Edits to a minibinder against a bacterial SIMPL domain protein

The target is a bacterial SIMPL domain-containing protein, and the sequence used here may be just one domain of it. The site is the edge of a β-strand, together with the loop leading into it and the face of a neighboring helix. The binder is a 92-residue miniprotein. All structures and effects described here are computed by a predictive model, not measured.

Target sequence: MDRTISVIGEAEISAKPDTVVLDLSVSAHERDYEPTARAAAEQADRLYGAVRKAGFSDSDLKTADFSVNTAYKNVRDENGNYGSVFDGYRCVQRFTLGFPTDMARLAQTLSYIGSCGADPDVRISFTVRDTEMLKERLLTECTVSARKKAEILCRGLGVMPGEVISVKCGDCQPDFMSATGFSVGDRVMPLMAKAGCAENMTPEDVKISESVSFVFGII

Starting binder: MKKKKTEEELEVEEELEEFEDDDDDDDDDNVYINFKAKNPKNIKDVAQFAVDRFEEFLDEGYPINGITIRFKSKDDDGDVEVTIQFILRRKN

Co-folded model of the target and the binder:
């Protein structure tokens, strides 16, 4: 029987945002498919035109999502029953535009986007451009946190932590089911889905956190 | 120290009407502040208002979770409506 200890390593980093990101959403809704697709294409053309006027290239405006779906609306019949009827087609297009934080440029860009006639919904957020180094620091600190927790707990119990048996990082699913004991395996499951939390941001601070689960042997 | 406003800035503020949205979003820890401008003189001024108000919230120390701006043009000589929503995190 292998004896183990499970711990969660946690870390948090604060960083100043240096990038503004605009998430643009346009929606066309018509009864027939072809008019819906035509309206969507016209909206995209207007957005690209606006972004050029603001001094960006076409490659700066990135397509994030494009979907066309049938639309339905709720109705009640004469008996009070609730139903759905076809209400045409809806095309939703999402774009992103990022640039170094500059409030004057932001206001100018919003002005062109708002004047182009595409009628976009614009969400503005602030972030850090180079996240790879921050992620590496977070993961490193998670490993330090986990080792320390395991040492503290084991010392209190008169044992020592052994080799690392498993590591679950972020949204990772367990690759293997436990080959033994059913009741032990699923009773103390940590909330593994809590990958790093990026709070929606002010320009002053971006806080990024990470939680990683570790299992060590005991010796 | 109080911020001084120009005559143009005061005119834009008078065009903007604060309103409450009927959407019930109490599954998060946010405060929503909404503004609406119907037929503004200039979209540029409304966009500048959004940025200026955002900076004021930052100076006051509010954490901002997001800003959403909806531009809606209309037919026939420009019935235009712009909605600005500031999404603030509640202070503890």

At the start, the binder's second strand pairs with the target's edge, with backbone hydrogen bonds from binder I67, I69 and F71 to target I124, V122 and P120, respectively. Just past the strand, binder S73 hydrogen bonds to target D119. The binder's second helix lays I43, K44, A47, V51, F54 and E55 along the target helix that runs from M103 through G114. Each mutant is made from the running best, initially this design, and compared with it.

The first mutant, K72Q, is far less likely to bind, by the model. Binder K72 sits in the pairing strand and only grazes target D119, yet with glutamine there the model cannot place the binder reliably. So light a contact hardly explains the loss, though a positive charge may matter near the target's acidic D119 and D121.

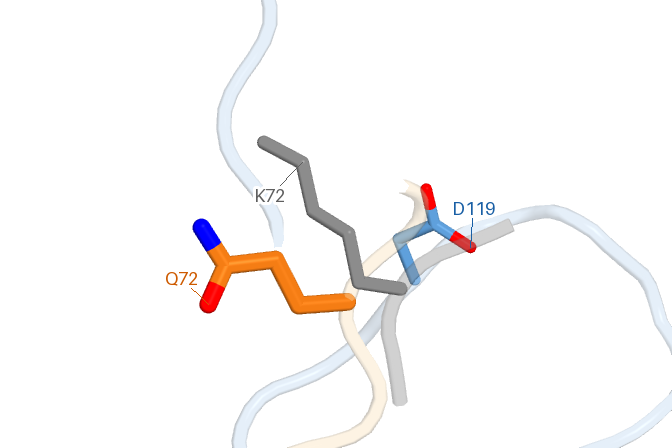
K72Q beside target D119, with the old side chain in gray, the new one in orange and target residues in blue. The close-ups each come from a single predicted structure, whose polar contacts are dashed; the text counts only contacts that most of the models share.

With I64L/I67V/F71K, predicted binding is reduced. Binder position 64, in a loop, has no steady target contact with either side chain. I67 had packed on target I124, and F71 on target G114, P120 and V122. Now the binder docks differently, with V67 and K71 making backbone bonds to target T70 and F66. Putting a charge in place of a well-packed aromatic ring is a plausible cause, but the three edits are not separated.

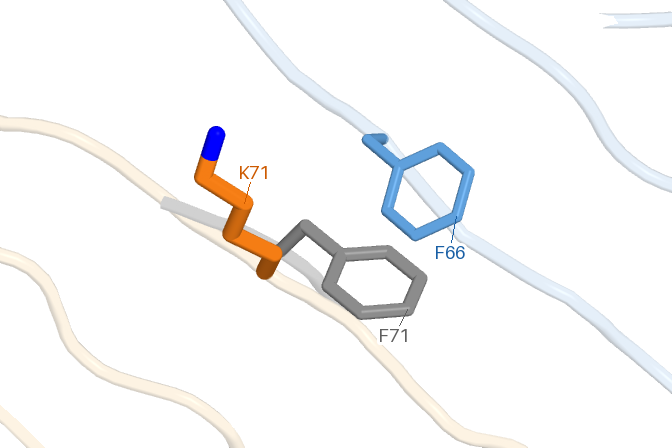
F71K near target F66, with the old binder laid onto the new pose.

L58F ranks far lower. Binder L58, on the second helix, rests against target T202 and P203, and the phenylalanine version has no dependable pose. A rigid ring may fit poorly where a smaller, aliphatic side chain lay.

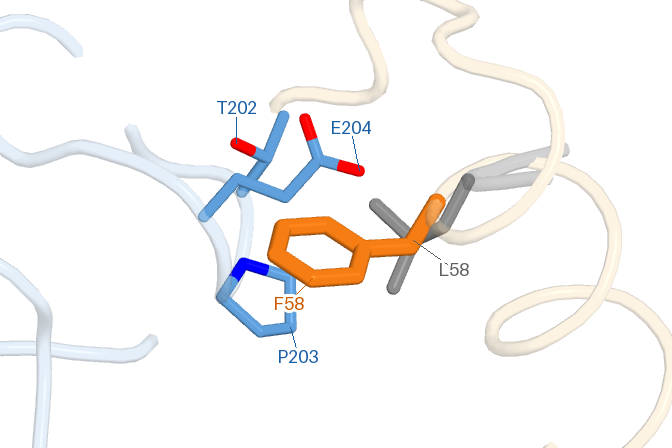
L58F laid onto the earlier pose, with target T202, P203 and E204.

I67P is computed to be strongly unfavorable. Binder I67 both packs on target I124 and pairs with its backbone, whereas the proline mutant finds no settled placement. Proline lacks an amide hydrogen and bends strands, so it probably breaks the pairing itself.

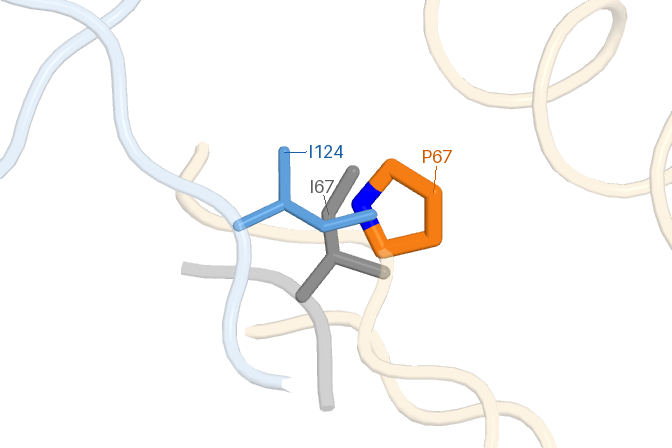
I67P laid onto the earlier pose, next to target I124.

R70K leaves predicted binding essentially unchanged. The pose shifts, but the binder's lysine lies against target D121 as the arginine did. Both are long and positive, which suits an acidic neighbor. The starting design remains the running best.

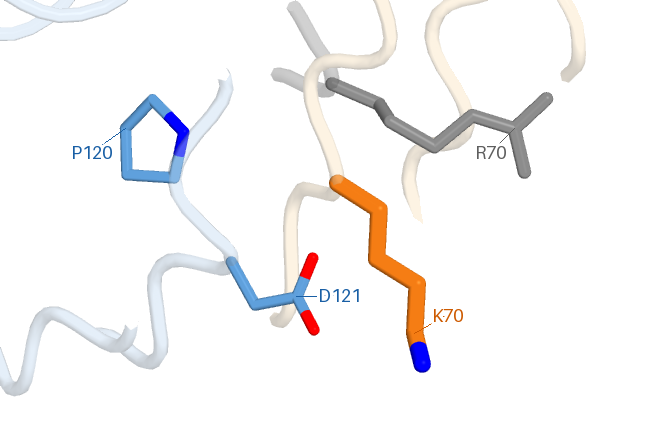
R70K with target P120 and D121.

S73K is predicted to bind much worse. Binder S73 holds target D119 through both backbone and side chain, and with lysine no reliable complex emerges. Lysine might seem a good partner for aspartate, but its amine sits at the end of a long, flexible chain and perhaps cannot reproduce that close hydrogen bonding.

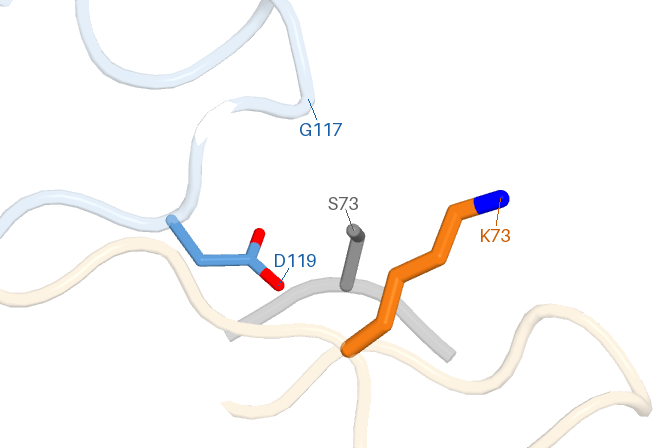
S73K laid onto the earlier pose, with target G117 and D119.

For R70T, predicted binding falls sharply. The binder's arginine had lain against target D121, and with threonine the docking becomes uncertain. Since lysine was tolerated, the position seems to need length, positive charge or both.

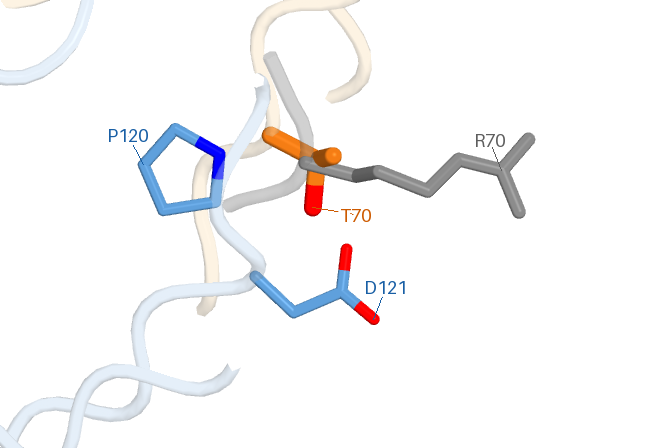
R70T laid onto the earlier pose, with target P120 and D121.

The triple mutant I43L/F54K/R89W also ranks far lower. In the binder's helix, I43 had touched target G114 and F54 had covered target M103 and F126, while R89, on the third strand, had met target E199. The model now offers no trustworthy pose. Lysine is a poor chemical match for methionine and phenylalanine, although either other edit could contribute.

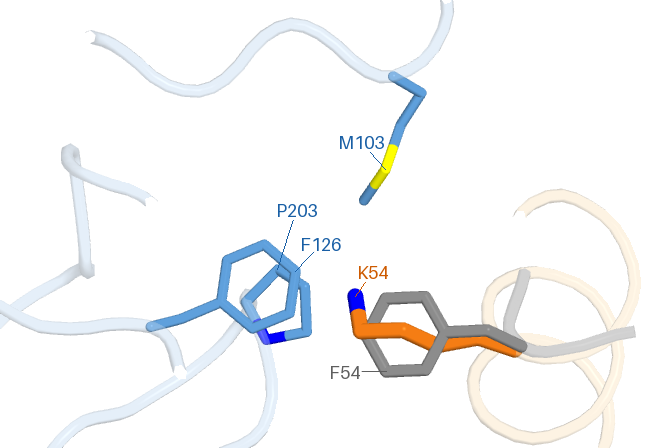
F54K laid onto the earlier pose, with target M103, F126 and P203.

N65L is more likely to bind, by the model, and becomes the running best. Binder N65, at the start of the pairing strand, made a backbone hydrogen bond to target R123. The leucine has no steady target contact, and the pose shifts. These contacts do not explain the gain, which may come from how the strand settles.

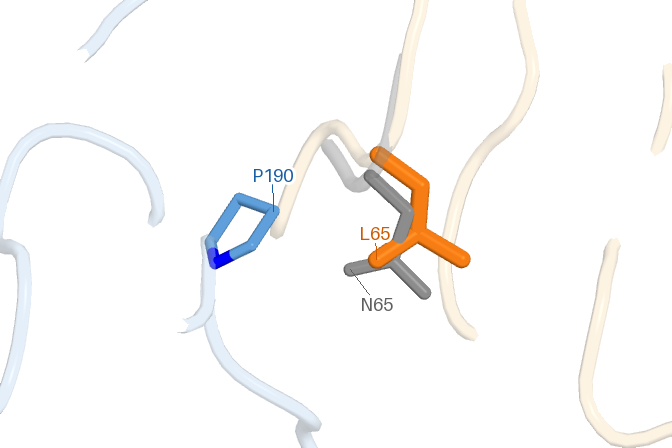
N65L near target P190, with the old binder laid onto the new pose.

On that background, I43L/R70Q/F71M is computed to be very unfavorable. In the running best, binder I43 touches target G114 and S115, R70 forms a salt bridge with target D121, and F71 nestles among target G114, D119, P120 and V122. The mutant cannot be docked with confidence. Losing the charge at 70 would fit the threonine result, but the ring at 71 goes too and I43L has never been tested alone, so the cause stays open.

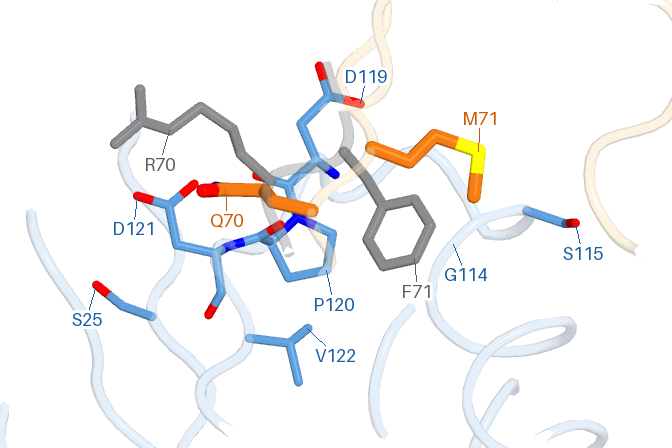
F71M and R70Q laid onto the earlier pose, with target residues including G114, P120, D121 and V122.

I69F is predicted to bind far worse. Binder I69 pairs with the backbone of target V122 and puts its side chain against target L110, and the phenylalanine mutant has no convincing pose. The ring is probably too bulky for the space between strand and helix.

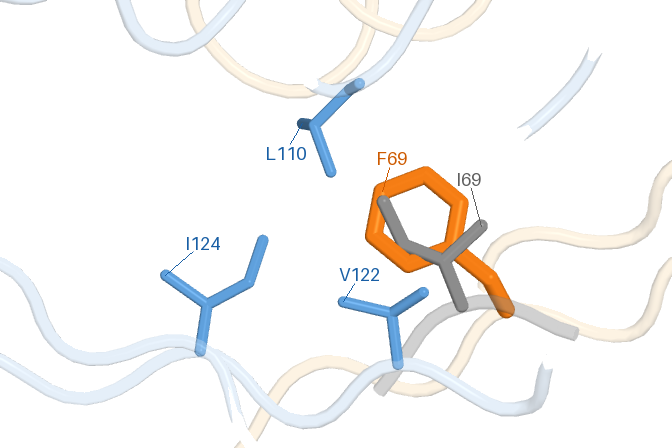
I69F laid onto the earlier pose, with target L110, V122 and I124.

T68L improves predicted binding and is carried forward alongside N65L. Binder T68, in the middle of the pairing strand, only brushed target V122 and R123. Leucine packs against R123, with a shift in pose. Arginine's side chain has a hydrocarbon stem, and leucine's longer reach likely lets it use that surface.

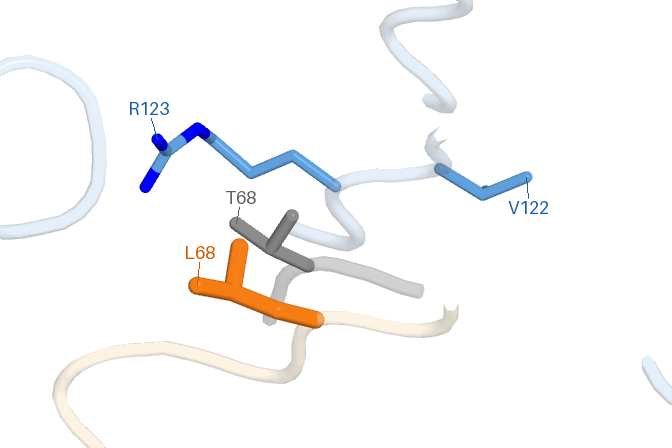
T68L with target V122 and R123.

L58M/G66F/S73H ranks about level with the running best and is not kept. Binder L58 by now scarcely reaches target T202 and P203, while methionine packs on P203. In the strand, binder G66 had skimmed target I124, and phenylalanine there contacts target R123, S125 and A198. Binder H73 keeps the hydrogen bonds to target D119 and packs on it as well, so size alone is unlikely to explain the lysine result. The pose shifts, and the added contact brings no net gain, though opposing effects could be cancelling.

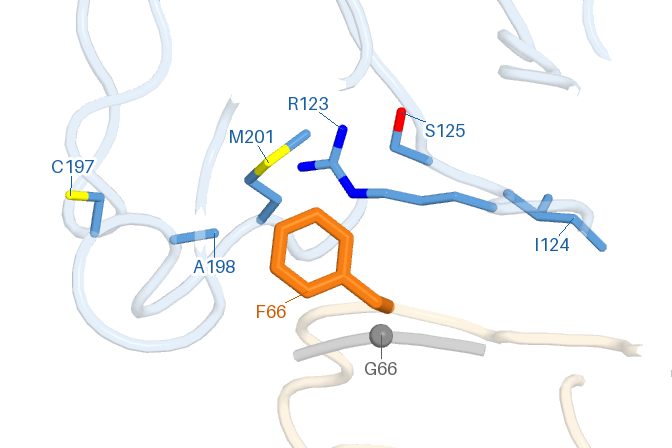
G66F with target residues including R123, I124, S125 and A198.

N30E/I64V/K72R is predicted to bind better and becomes the running best. Binder position 30, on the first strand, has no steady target contact before or after, and valine at 64 gives up a faint touch on target M201. Where K72 had just reached target D119, R72 hydrogen bonds to that residue's backbone and forms a salt bridge with target D121. The pose shifts, and binder R70 no longer packs on D121, though it has a salt bridge to it. Arginine's broad guanidinium group suits this acidic spot and offers a plausible explanation, but no mutant isolates it.

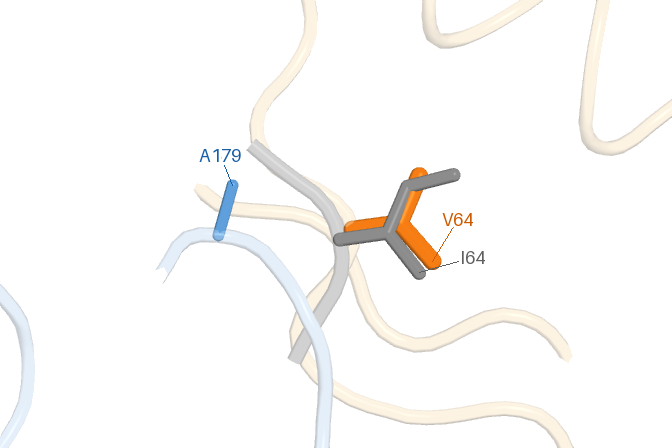
I64V near target A179, with the old binder laid onto the new pose.

V51Q makes binding much less likely, by the model. Binder V51, on the second helix, sits against target M103, L106 and A107, and with glutamine the model loses any clear placement. A longer, polar side chain presumably finds neither room nor hydrogen-bond partners in that hydrophobic patch.

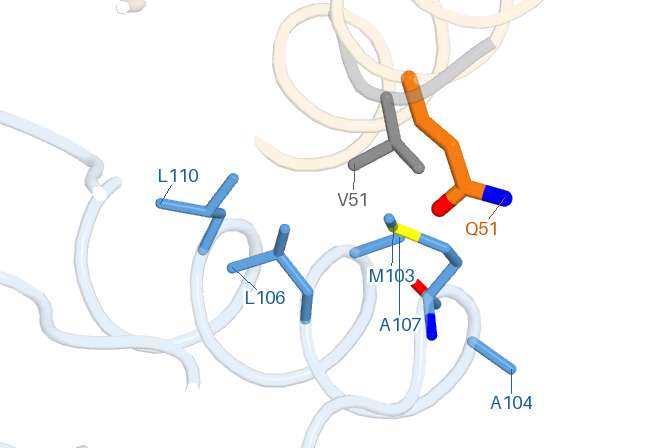
V51Q laid onto the earlier pose, with target M103, A104, L106, A107 and L110.

The best design overall carries N30E/I64V/N65L/T68L/K72R. It ranks far higher than the start, and its interface is predicted with confidence.

Final binder: MKKKKTEEELEVEEELEEFEDDDDDDDDDEVYINFKAKNPKNIKDVAQFAVDRFEEFLDEGYPVLGILIRFRSKDDDGDVEVTIQFILRRKN

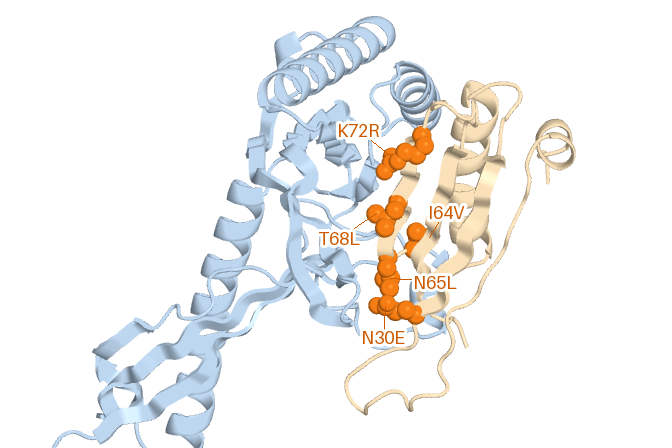
The final complex, with the target in pale blue, the binder in pale orange and the side chains that differ from the start as orange spheres.

For this target, the predictions favor a binder that pairs an unbroken strand with target P120, V122 and I124 and covers the adjacent helix with well-fitted hydrophobic side chains. On the binder's strand, that means keeping isoleucine at 67 and 69 and phenylalanine at 71. On its helix, I43 and A47 meet target G114, L110 and S111, a compact nonpolar residue at 51 fills the patch at M103, L106 and A107, and F54 covers M103 and F126. The support for I43, F54 and F71 comes only from contacts and combined edits, and A47 is untested.

The model also favors long, positive side chains at binder 70 and 72, near target D119 and D121, and a close hydrogen-bonding partner for D119 at 73, either serine or possibly histidine. Leucine is preferred at 68, against target R123, and at 65, for reasons the contacts leave unclear. The predictions argue against proline in the pairing strand, phenylalanine at 58 or 69, a long polar residue at 51, lysine at 73, and removing the positive charge at 70 or 72.